Biochemist: The target is dTDP-glucose pyrophosphorylase from Lactobacillaceae, possibly a single domain of it: MDKVILDPNILRKYTLNKYIEAERKNRYIAADLKRKATAYARDVFLQAITYNVSFSWPTKLKFDWYLPDRRIDPDNWTFTQKFIFDGMQRAQIGKRVFLDNDNVKNIKGFDHDFYVDKENPRLEIYEMEVVHEI

The starting nanobody, numbered sequentially, is: QVKLEESGGGLVQAGRSLRLSCAASEHLLDLVLIGWFRQAPGKERESVAVIYPNLVNPSYADSVKGRFTISRDNAKKTLYLQMNSLKPEDTAVYYCAALSDRYGDELSWGQGTQVTVSS

A model of the two together, with the target as the first chain:
């Protein structure tokens, strides 16, 4: 099963609290934070494209967080999902795009689990099967 | 459109080293990605080593990890590939490739440089 790996030590710069702090200072600081977060995520998914890693849309997504410590709450981490989806949509080489639109047509759901792993902090993202209604 | 020119290929004995260079027409920091790909006869082109500006570490194909090192000189607009402990399986045409920040752009490719590793 193909996985895409992100770094929580980078993502911690772009949590909900960091974004709120930037907005309180001024609009340009918040815009710069969004730009940097999106650019990081875009590069992660560009790497996935060059390795021929892709998701089959529509799908449900699993996010497994292996955090470096327990200092940042789960809702702050999950906020970064906004930038991750923006990055997926900007990851494009010619006609190949990782995700064309982050709507409910393509994303059927997402599930987040949190662990601590000081030795190998990482976020793993992969597909989950869509459960069909009977 | 990024222009790319490779050099440094040649015939080399297994176990020896080569260093490839790629001159770019734009500053490397303005590119979304820049890296080395290769194509052996009868095979699909594959990524070898790629720099993504917003990632900490370059990406390497498993087959070259520990033997190849990508690096760049931003002042010279030049990308390098140090290829150590060369194997016959490394025989291929090596291409420099880059992607600009322009929406919807394809990869720009150099002309390629042949690397042949003899046993």
């Amino acid at each position: 099963m193909d996985k895409v790996i992100l770094d929580p030590n980078i993502l911690r710069k772009y949590t909900l609290n960091k974004y709120i702090e930037a907005e309180r200072k001024n609009r340009y600081i918040a815009a710069d934070l969004k730009r940097k977060a999106t650019a990081y995520a875009r590069d992660v998914f560009l790497q996935a494209i060059t390795y021929n890693v892709s998701f089959s849309w529509p799908t449900k997504l699993k996010f497994d967080w292996y955090l470096p410590d327990r200092r940042i709450d789960p809702d702050n981490w999950t906020f970064t999902q906004k930038f991750i989806f923006d990055g997926m949509q900007r990851a494009q080489i010619g006609k190949r795009v990782f995700l064309d639109n982050d709507n409910v047509k393509n994303i059927k759901g997402f599930d987040h689990d949190f662990y601590v792993d000081k030795e190998n902090p990482r976020l793993e993202i992969y597909e989950m099967e869509v459960v069909h209604e009977i | 459109q990024v222009k790319l020119e490779e050099s440094g290929g040649g015939l080399v004995q297994a176990g020896r080293s080569l260093r490839l260079s790629c001159a770019a027409s734009e500053h490397l920091l303005d590119l979304v990605l820049i890296g080395w790909f290769r194509q052996a006869p009868g095979k699909e082109r594959e990524s070898v080593a790629v720099i993504y500006p917003n990632l900490v570490n370059p990406s390497y194909a498993d087959s070259v990890k520990g033997r190849f090192t990508i690096s760049r000189d931003n002042a010279k607009k030049t990308l390098y590939l140090q290829m150590n402990s060369l194997k016959p399986e490394d025989t291929a045409v090596y291409y420099c490739a880059a992607l600009s920040d322009r929406y919807g752009d394809e990869l720009s490719w150099g002309q390629g440089t042949q690397v042949t590793v003899s046993s």

Structural biologist: All structures and binding changes here are computed predictions, not laboratory measurements.

Biochemist: The first round changes the nanobody's CDR2: tyrosine 52 to lysine and leucine 55 to asparagine. How does predicted affinity compare with the start?

Structural biologist: Tyr52 lies against target Asp43, Leu46 and Gln47 and hydrogen-bonds to Thr50; Leu55 covers target Tyr40, Asp43, Val44 and Gln47. The variant falls far short, with no reliable pose predicted. Polar replacements probably suit this partly hydrophobic helix badly.

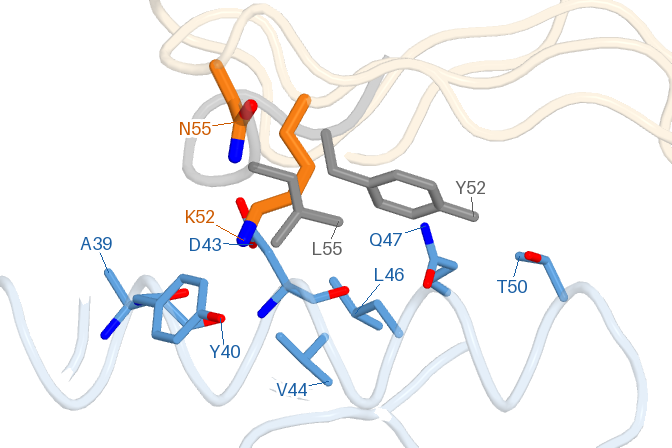
Tyrosine 52 to lysine and leucine 55 to asparagine, overlaid on the earlier pose near target Asp43 and Gln47, with old side chains gray, new ones orange and target residues blue. Dashes in these pictures mark polar contacts in a single prediction; the description keeps to bonds found in a majority of the models.

Biochemist: Do valine 32 to glutamate and glutamate 106 to histidine reduce predicted binding?

Structural biologist: Val32, in CDR1, contacts target Arg42 and Leu46; Glu106, in CDR3, meets target loop residue Gly94. Yes, predicted binding drops. His106 keeps that contact and nanobody Asp105 gains a hydrogen bond to target Gln92, but Glu32 only grazes the helix, so lost packing may be responsible.

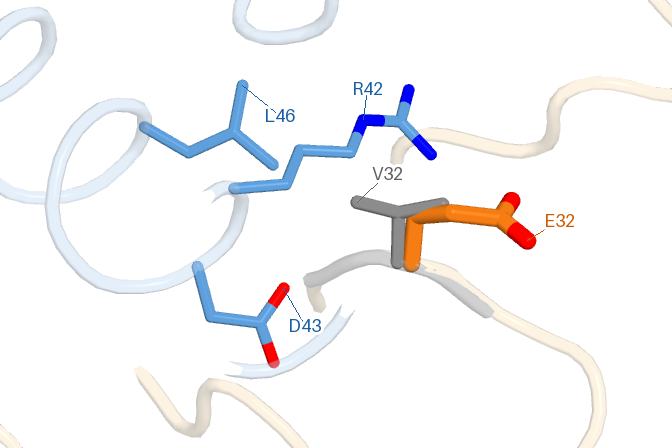
Valine 32 to glutamate, beside target Arg42, Asp43 and Leu46.

Biochemist: Is complex formation favored by valine 32 to proline with proline 53 to tyrosine?

Structural biologist: Val32 rests on target Arg42 and Leu46, while Pro53 just brushes Asp43. It is strongly disfavored, and the prediction finds no dependable pose. Adding one proline and removing another could reshape both loops.

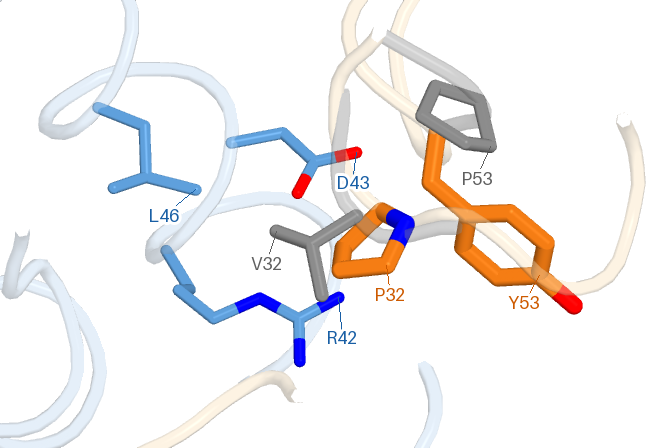
Valine 32 to proline and proline 53 to tyrosine, overlaid on the earlier pose near target Arg42, Asp43 and Leu46.

Biochemist: Might valine 32 to isoleucine with aspartate 101 to tyrosine be expected to bind more poorly?

Structural biologist: Both old residues meet target Arg42, Asp101 through a salt bridge from CDR3. Yes, much poorer binding is expected, without a trustworthy pose. I suspect the lost charge pair, though isoleucine may contribute.

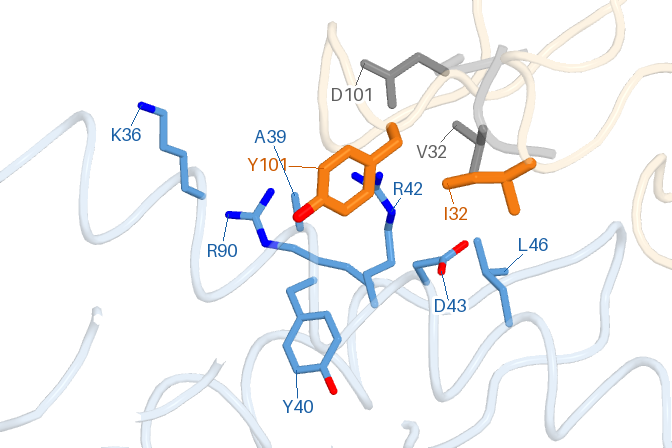
Valine 32 to isoleucine and aspartate 101 to tyrosine, near target Arg42 and Leu46.

Biochemist: How do leucine 33 to methionine and glutamate 106 to aspartate compare with the parent sequence?

Structural biologist: Leu33, in CDR1, skims target Thr50 and Ile93; Glu106 touches Gly94. Predicted affinity falls far short, with no convincing placement. Those modest contacts don't explain it.

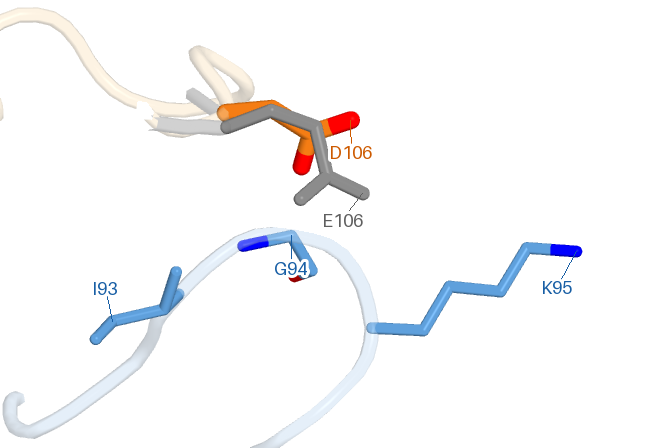
Glutamate 106 to aspartate, overlaid on the earlier pose near target Ile93, Gly94 and Lys95.

Biochemist: Do tyrosine 52 to aspartate and glutamate 106 to isoleucine weaken modelled binding?

Structural biologist: Tyr52 spans the target helix from Asp43 to Thr50, and Glu106 meets Gly94. Yes, predicted binding drops sharply and the pose is uncertain. Aspartate would offer less packing and could repel target Asp43.

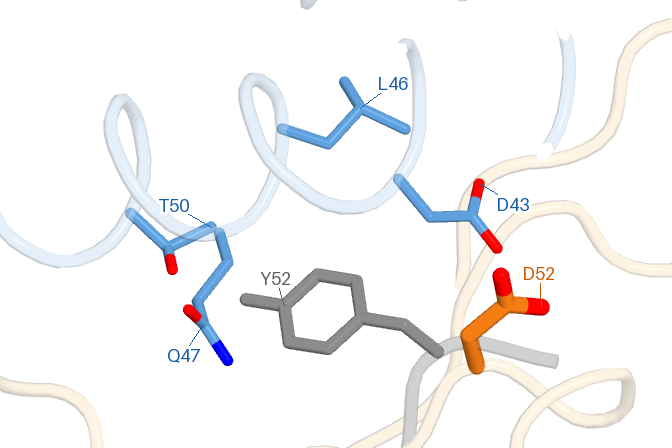
Tyrosine 52 to aspartate, overlaid on the earlier pose near target Asp43, Leu46, Gln47 and Thr50.

Biochemist: Do valine 32 to alanine and glycine 104 to methionine favor the complex?

Structural biologist: Val32 contacts target Arg42 and Leu46; Gly104, in CDR3, grazes Gln92 and Gly94. The modelled complex is disfavored. Met104 reaches target Leu46, but Ala32 hardly meets the helix, perhaps being too short.

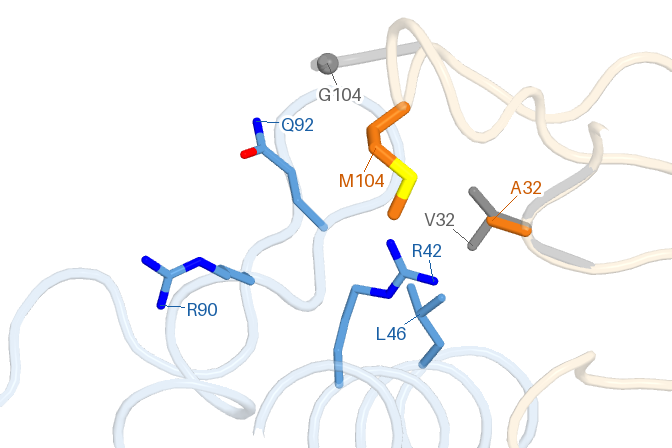
Glycine 104 to methionine and valine 32 to alanine near target Arg42, Leu46 and Gln92, with the old binder overlaid on the new pose.

Biochemist: Is leucine 55 to aspartate with aspartate 105 to asparagine predicted to bind less well?

Structural biologist: Leu55 covers the target helix around Val44; Asp105 makes a backbone-to-backbone hydrogen bond with target Gly94. Yes, far weaker binding is expected, with no reliable pose. Asparagine could keep that bond, so I suspect the new charge beside target Asp43.

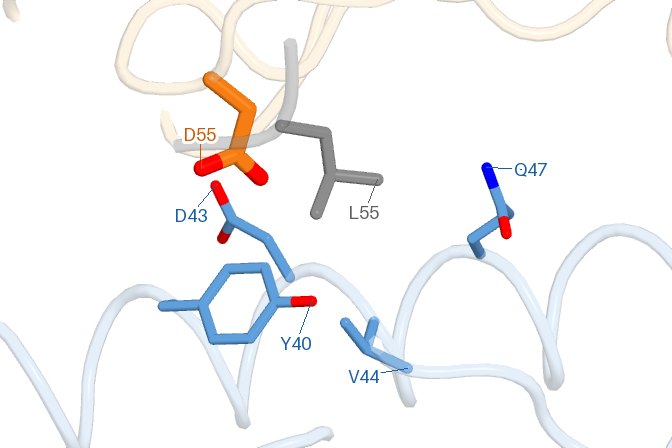
Leucine 55 to aspartate, overlaid on the earlier pose near target Tyr40, Asp43, Val44 and Gln47.

Biochemist: Where do leucine 55 to phenylalanine and leucine 107 to valine stand against the parent sequence?

Structural biologist: Leu55 sits against target Tyr40 and Val44; Leu107, in CDR3, against Ile93. Predicted affinity is far lower, and no pose is convincing. The ring may crowd the helix, or valine may not reach the loop.

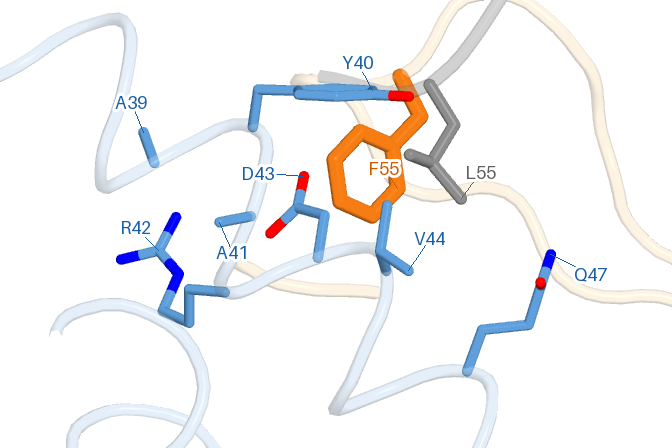
Leucine 55 to phenylalanine, overlaid on the earlier pose near target Tyr40, Asp43 and Val44.

Biochemist: Is computed binding reduced by serine 59 to tyrosine and leucine 99 to phenylalanine?

Structural biologist: Ser59, in CDR2, hydrogen-bonds to target Gln47 and touches Tyr51; Leu99, in CDR3, skims Leu46, Gln92 and Ile93. Yes, in the prediction. Tyr59 meets target Thr50 and Tyr51, and Phe99 meets Leu46, but serine's hydrogen bond goes. Nanobody Asn57 gains a backbone bond to target Gln47 while Asn54 loses its own to Asp43, suggesting the added bulk shifts CDR2.

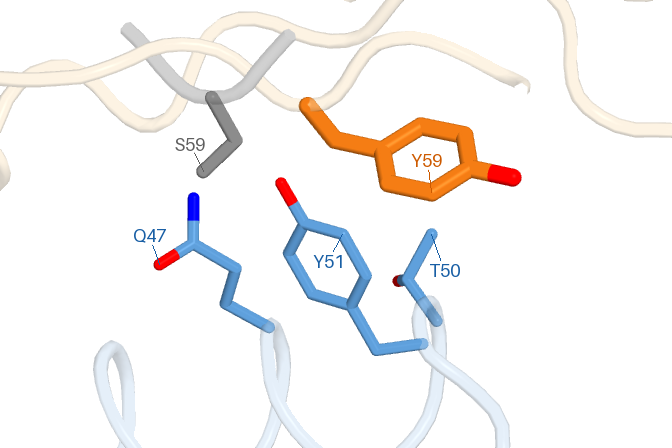
Serine 59 to tyrosine, beside target Gln47, Thr50 and Tyr51.

Biochemist: Is the complex favored by leucine 55 to valine with aspartate 101 to glutamate?

Structural biologist: Leu55 covers the target helix, and Asp101 pairs with target Arg42. It is predicted to be strongly disfavored, with no settled pose. Valine may lose packing, or the longer acid may misalign the salt bridge.

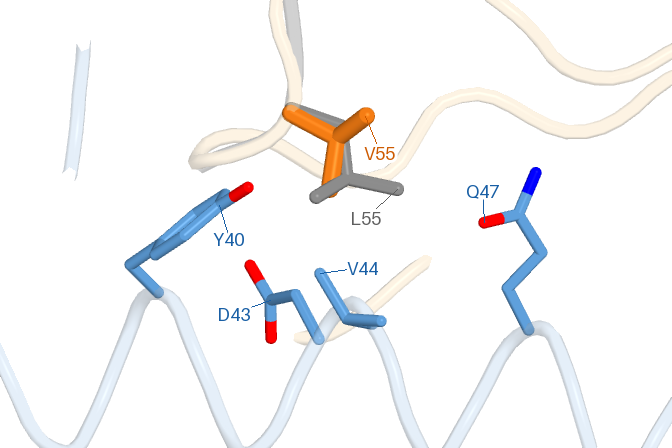
Leucine 55 to valine, beside target Tyr40, Asp43, Val44 and Gln47.

Biochemist: Might tyrosine 52 to valine with leucine 55 to valine be expected to bind more poorly?

Structural biologist: Both old residues contact target Asp43 and Gln47, and Tyr52 bonds to Thr50. No, it is expected to bind better, and becomes the parent sequence. Val52 keeps target Asp43 and Gln47; Val55 keeps Tyr40, Asp43 and Val44. Although some contacts go, nanobody Leu33, Val50 and Pro53 now meet target Leu46, Tyr51 and Asp43, respectively. Smaller side chains may let the surfaces settle closer. Glu101 now looks the likelier problem last round.

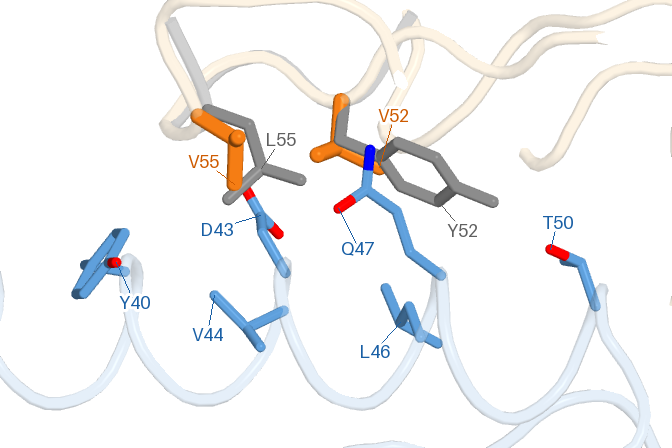
Leucine 55 to valine and tyrosine 52 to valine, beside target Tyr40, Asp43, Val44 and Gln47.

Biochemist: How do proline 53 to lysine and aspartate 105 to asparagine compare with that parent sequence?

Structural biologist: Pro53 rests on target Asp43, and Asp105 bonds to Gly94 through the backbone. The variant outperforms it in predicted affinity, so both changes carry forward. Asn105 keeps that bond and adds contact with target Gln92. Lys53 only brushes Asp43, though its positive charge might help. Neither change can be credited alone.

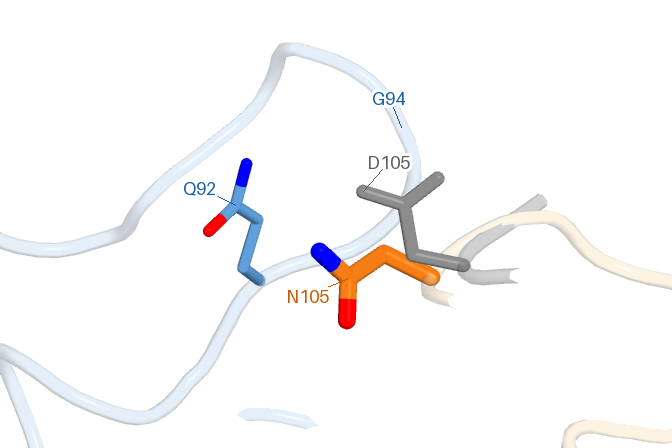
Aspartate 105 to asparagine, beside target Gln92 and Gly94.

Biochemist: Do leucine 33 to tyrosine and valine 52 to asparagine reduce predicted binding?

Structural biologist: Leu33 grazes target Leu46 and Thr50; Val52 contacts Asp43 and Gln47. Yes, predicted binding falls steeply, with no dependable pose. Position 52 may need hydrophobic packing, or Tyr33 may be too large.

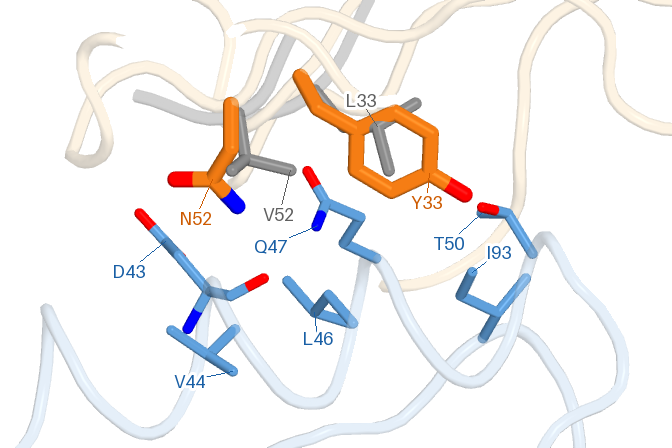
Valine 52 to asparagine and leucine 33 to tyrosine, overlaid on the earlier pose near target Asp43, Leu46 and Gln47.

Biochemist: Do valine 50 to aspartate and asparagine 54 to aspartate, both in CDR2, favor the complex?

Structural biologist: Val50 touches target Tyr51; Asn54 touches Ala39 and bonds to Asp43 through side chain and backbone. The modelled complex is strongly disfavored. Asp50 hydrogen-bonds to target Gln47 and Tyr51, but nanobody Ser59 loses its Gln47 bond. Asp54 puts negative charge close to target Asp43, so repulsion probably contributes.

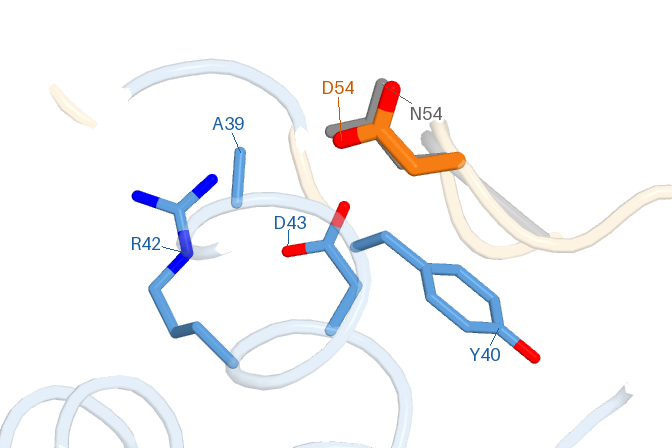
Asparagine 54 to aspartate, beside target Ala39, Tyr40 and Asp43.

Biochemist: Would valine 52 to tyrosine with asparagine 54 to glycine be expected to bind more weakly?

Structural biologist: Val52 contacts target Asp43 and Gln47, and Asn54 bonds to Asp43. Yes, much weaker binding is expected, and the placement is unreliable. Glycine may loosen the loop, while the restored tyrosine may undo the closer fit.

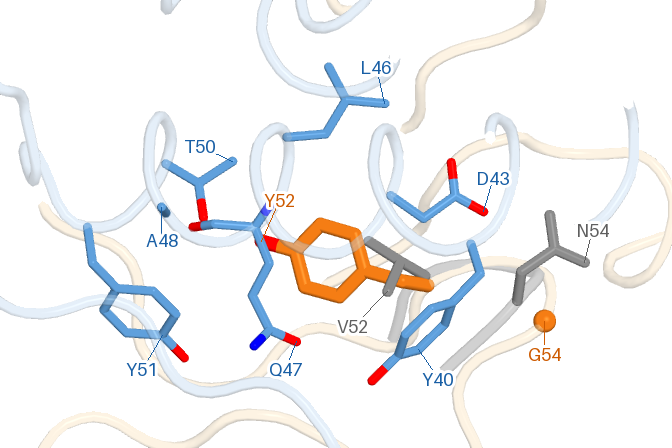
Asparagine 54 to glycine and valine 52 to tyrosine, overlaid on the earlier pose near target Asp43 and Gln47.

Biochemist: How do valine 52 to leucine and asparagine 54 to leucine compare with the parent sequence?

Structural biologist: Both old residues meet target Asp43, with Val52 also on Gln47 and Asn54 on Ala39. Predicted affinity improves, and both changes stay. Leu52 extends to target Leu46. Leu54 adds Tyr40 and keeps the backbone bond to Asp43. Broader hydrophobic packing apparently outweighs the lost side-chain hydrogen bond.

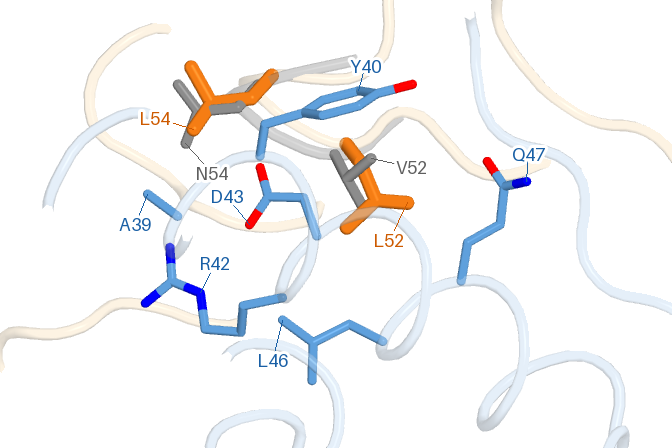
Asparagine 54 to leucine and valine 52 to leucine, beside target Ala39, Tyr40, Asp43 and Leu46.

Biochemist: Which design is best overall?

Structural biologist: That one, carrying Leu52, Lys53, Leu54, Val55 and Asn105. It is predicted to bind far better than the start, with a confidently modelled interface: QVKLEESGGGLVQAGRSLRLSCAASEHLLDLVLIGWFRQAPGKERESVAVILKLVVNPSYADSVKGRFTISRDNAKKTLYLQMNSLKPEDTAVYYCAALSDRYGNELSWGQGTQVTVSS

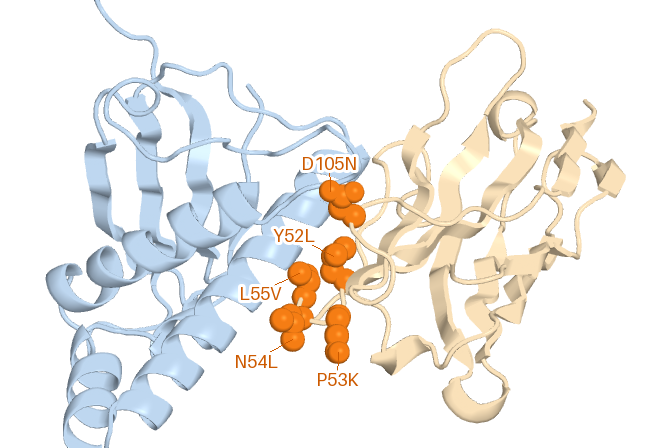
The final complex, with target pale blue, binder pale orange and side chains differing from the start as orange spheres.

Biochemist: What does this target want from a binder?

Structural biologist: The predictions favor aliphatic side chains at nanobody positions 52, 54 and 55, covering the target helix from Ala39 to Gln47. Val50, Ser59 and the framework residues Phe37, Ser47 and Tyr60 hold the end near target Thr50 and Tyr51, with small, polar Ser59 supplying hydrogen bonds. The predictions also favor keeping Val32 and the Asp101 salt bridge at target Arg42, Leu99 on target Leu46, and Asn105 and Leu107 against the target's Gln92 to Gly94 loop.

They disfavor acids near target Asp43, small polar or charged residues at 52 and 55, and new aromatic bulk at the interface. Since changes always come in pairs here, each single-position preference remains an inference.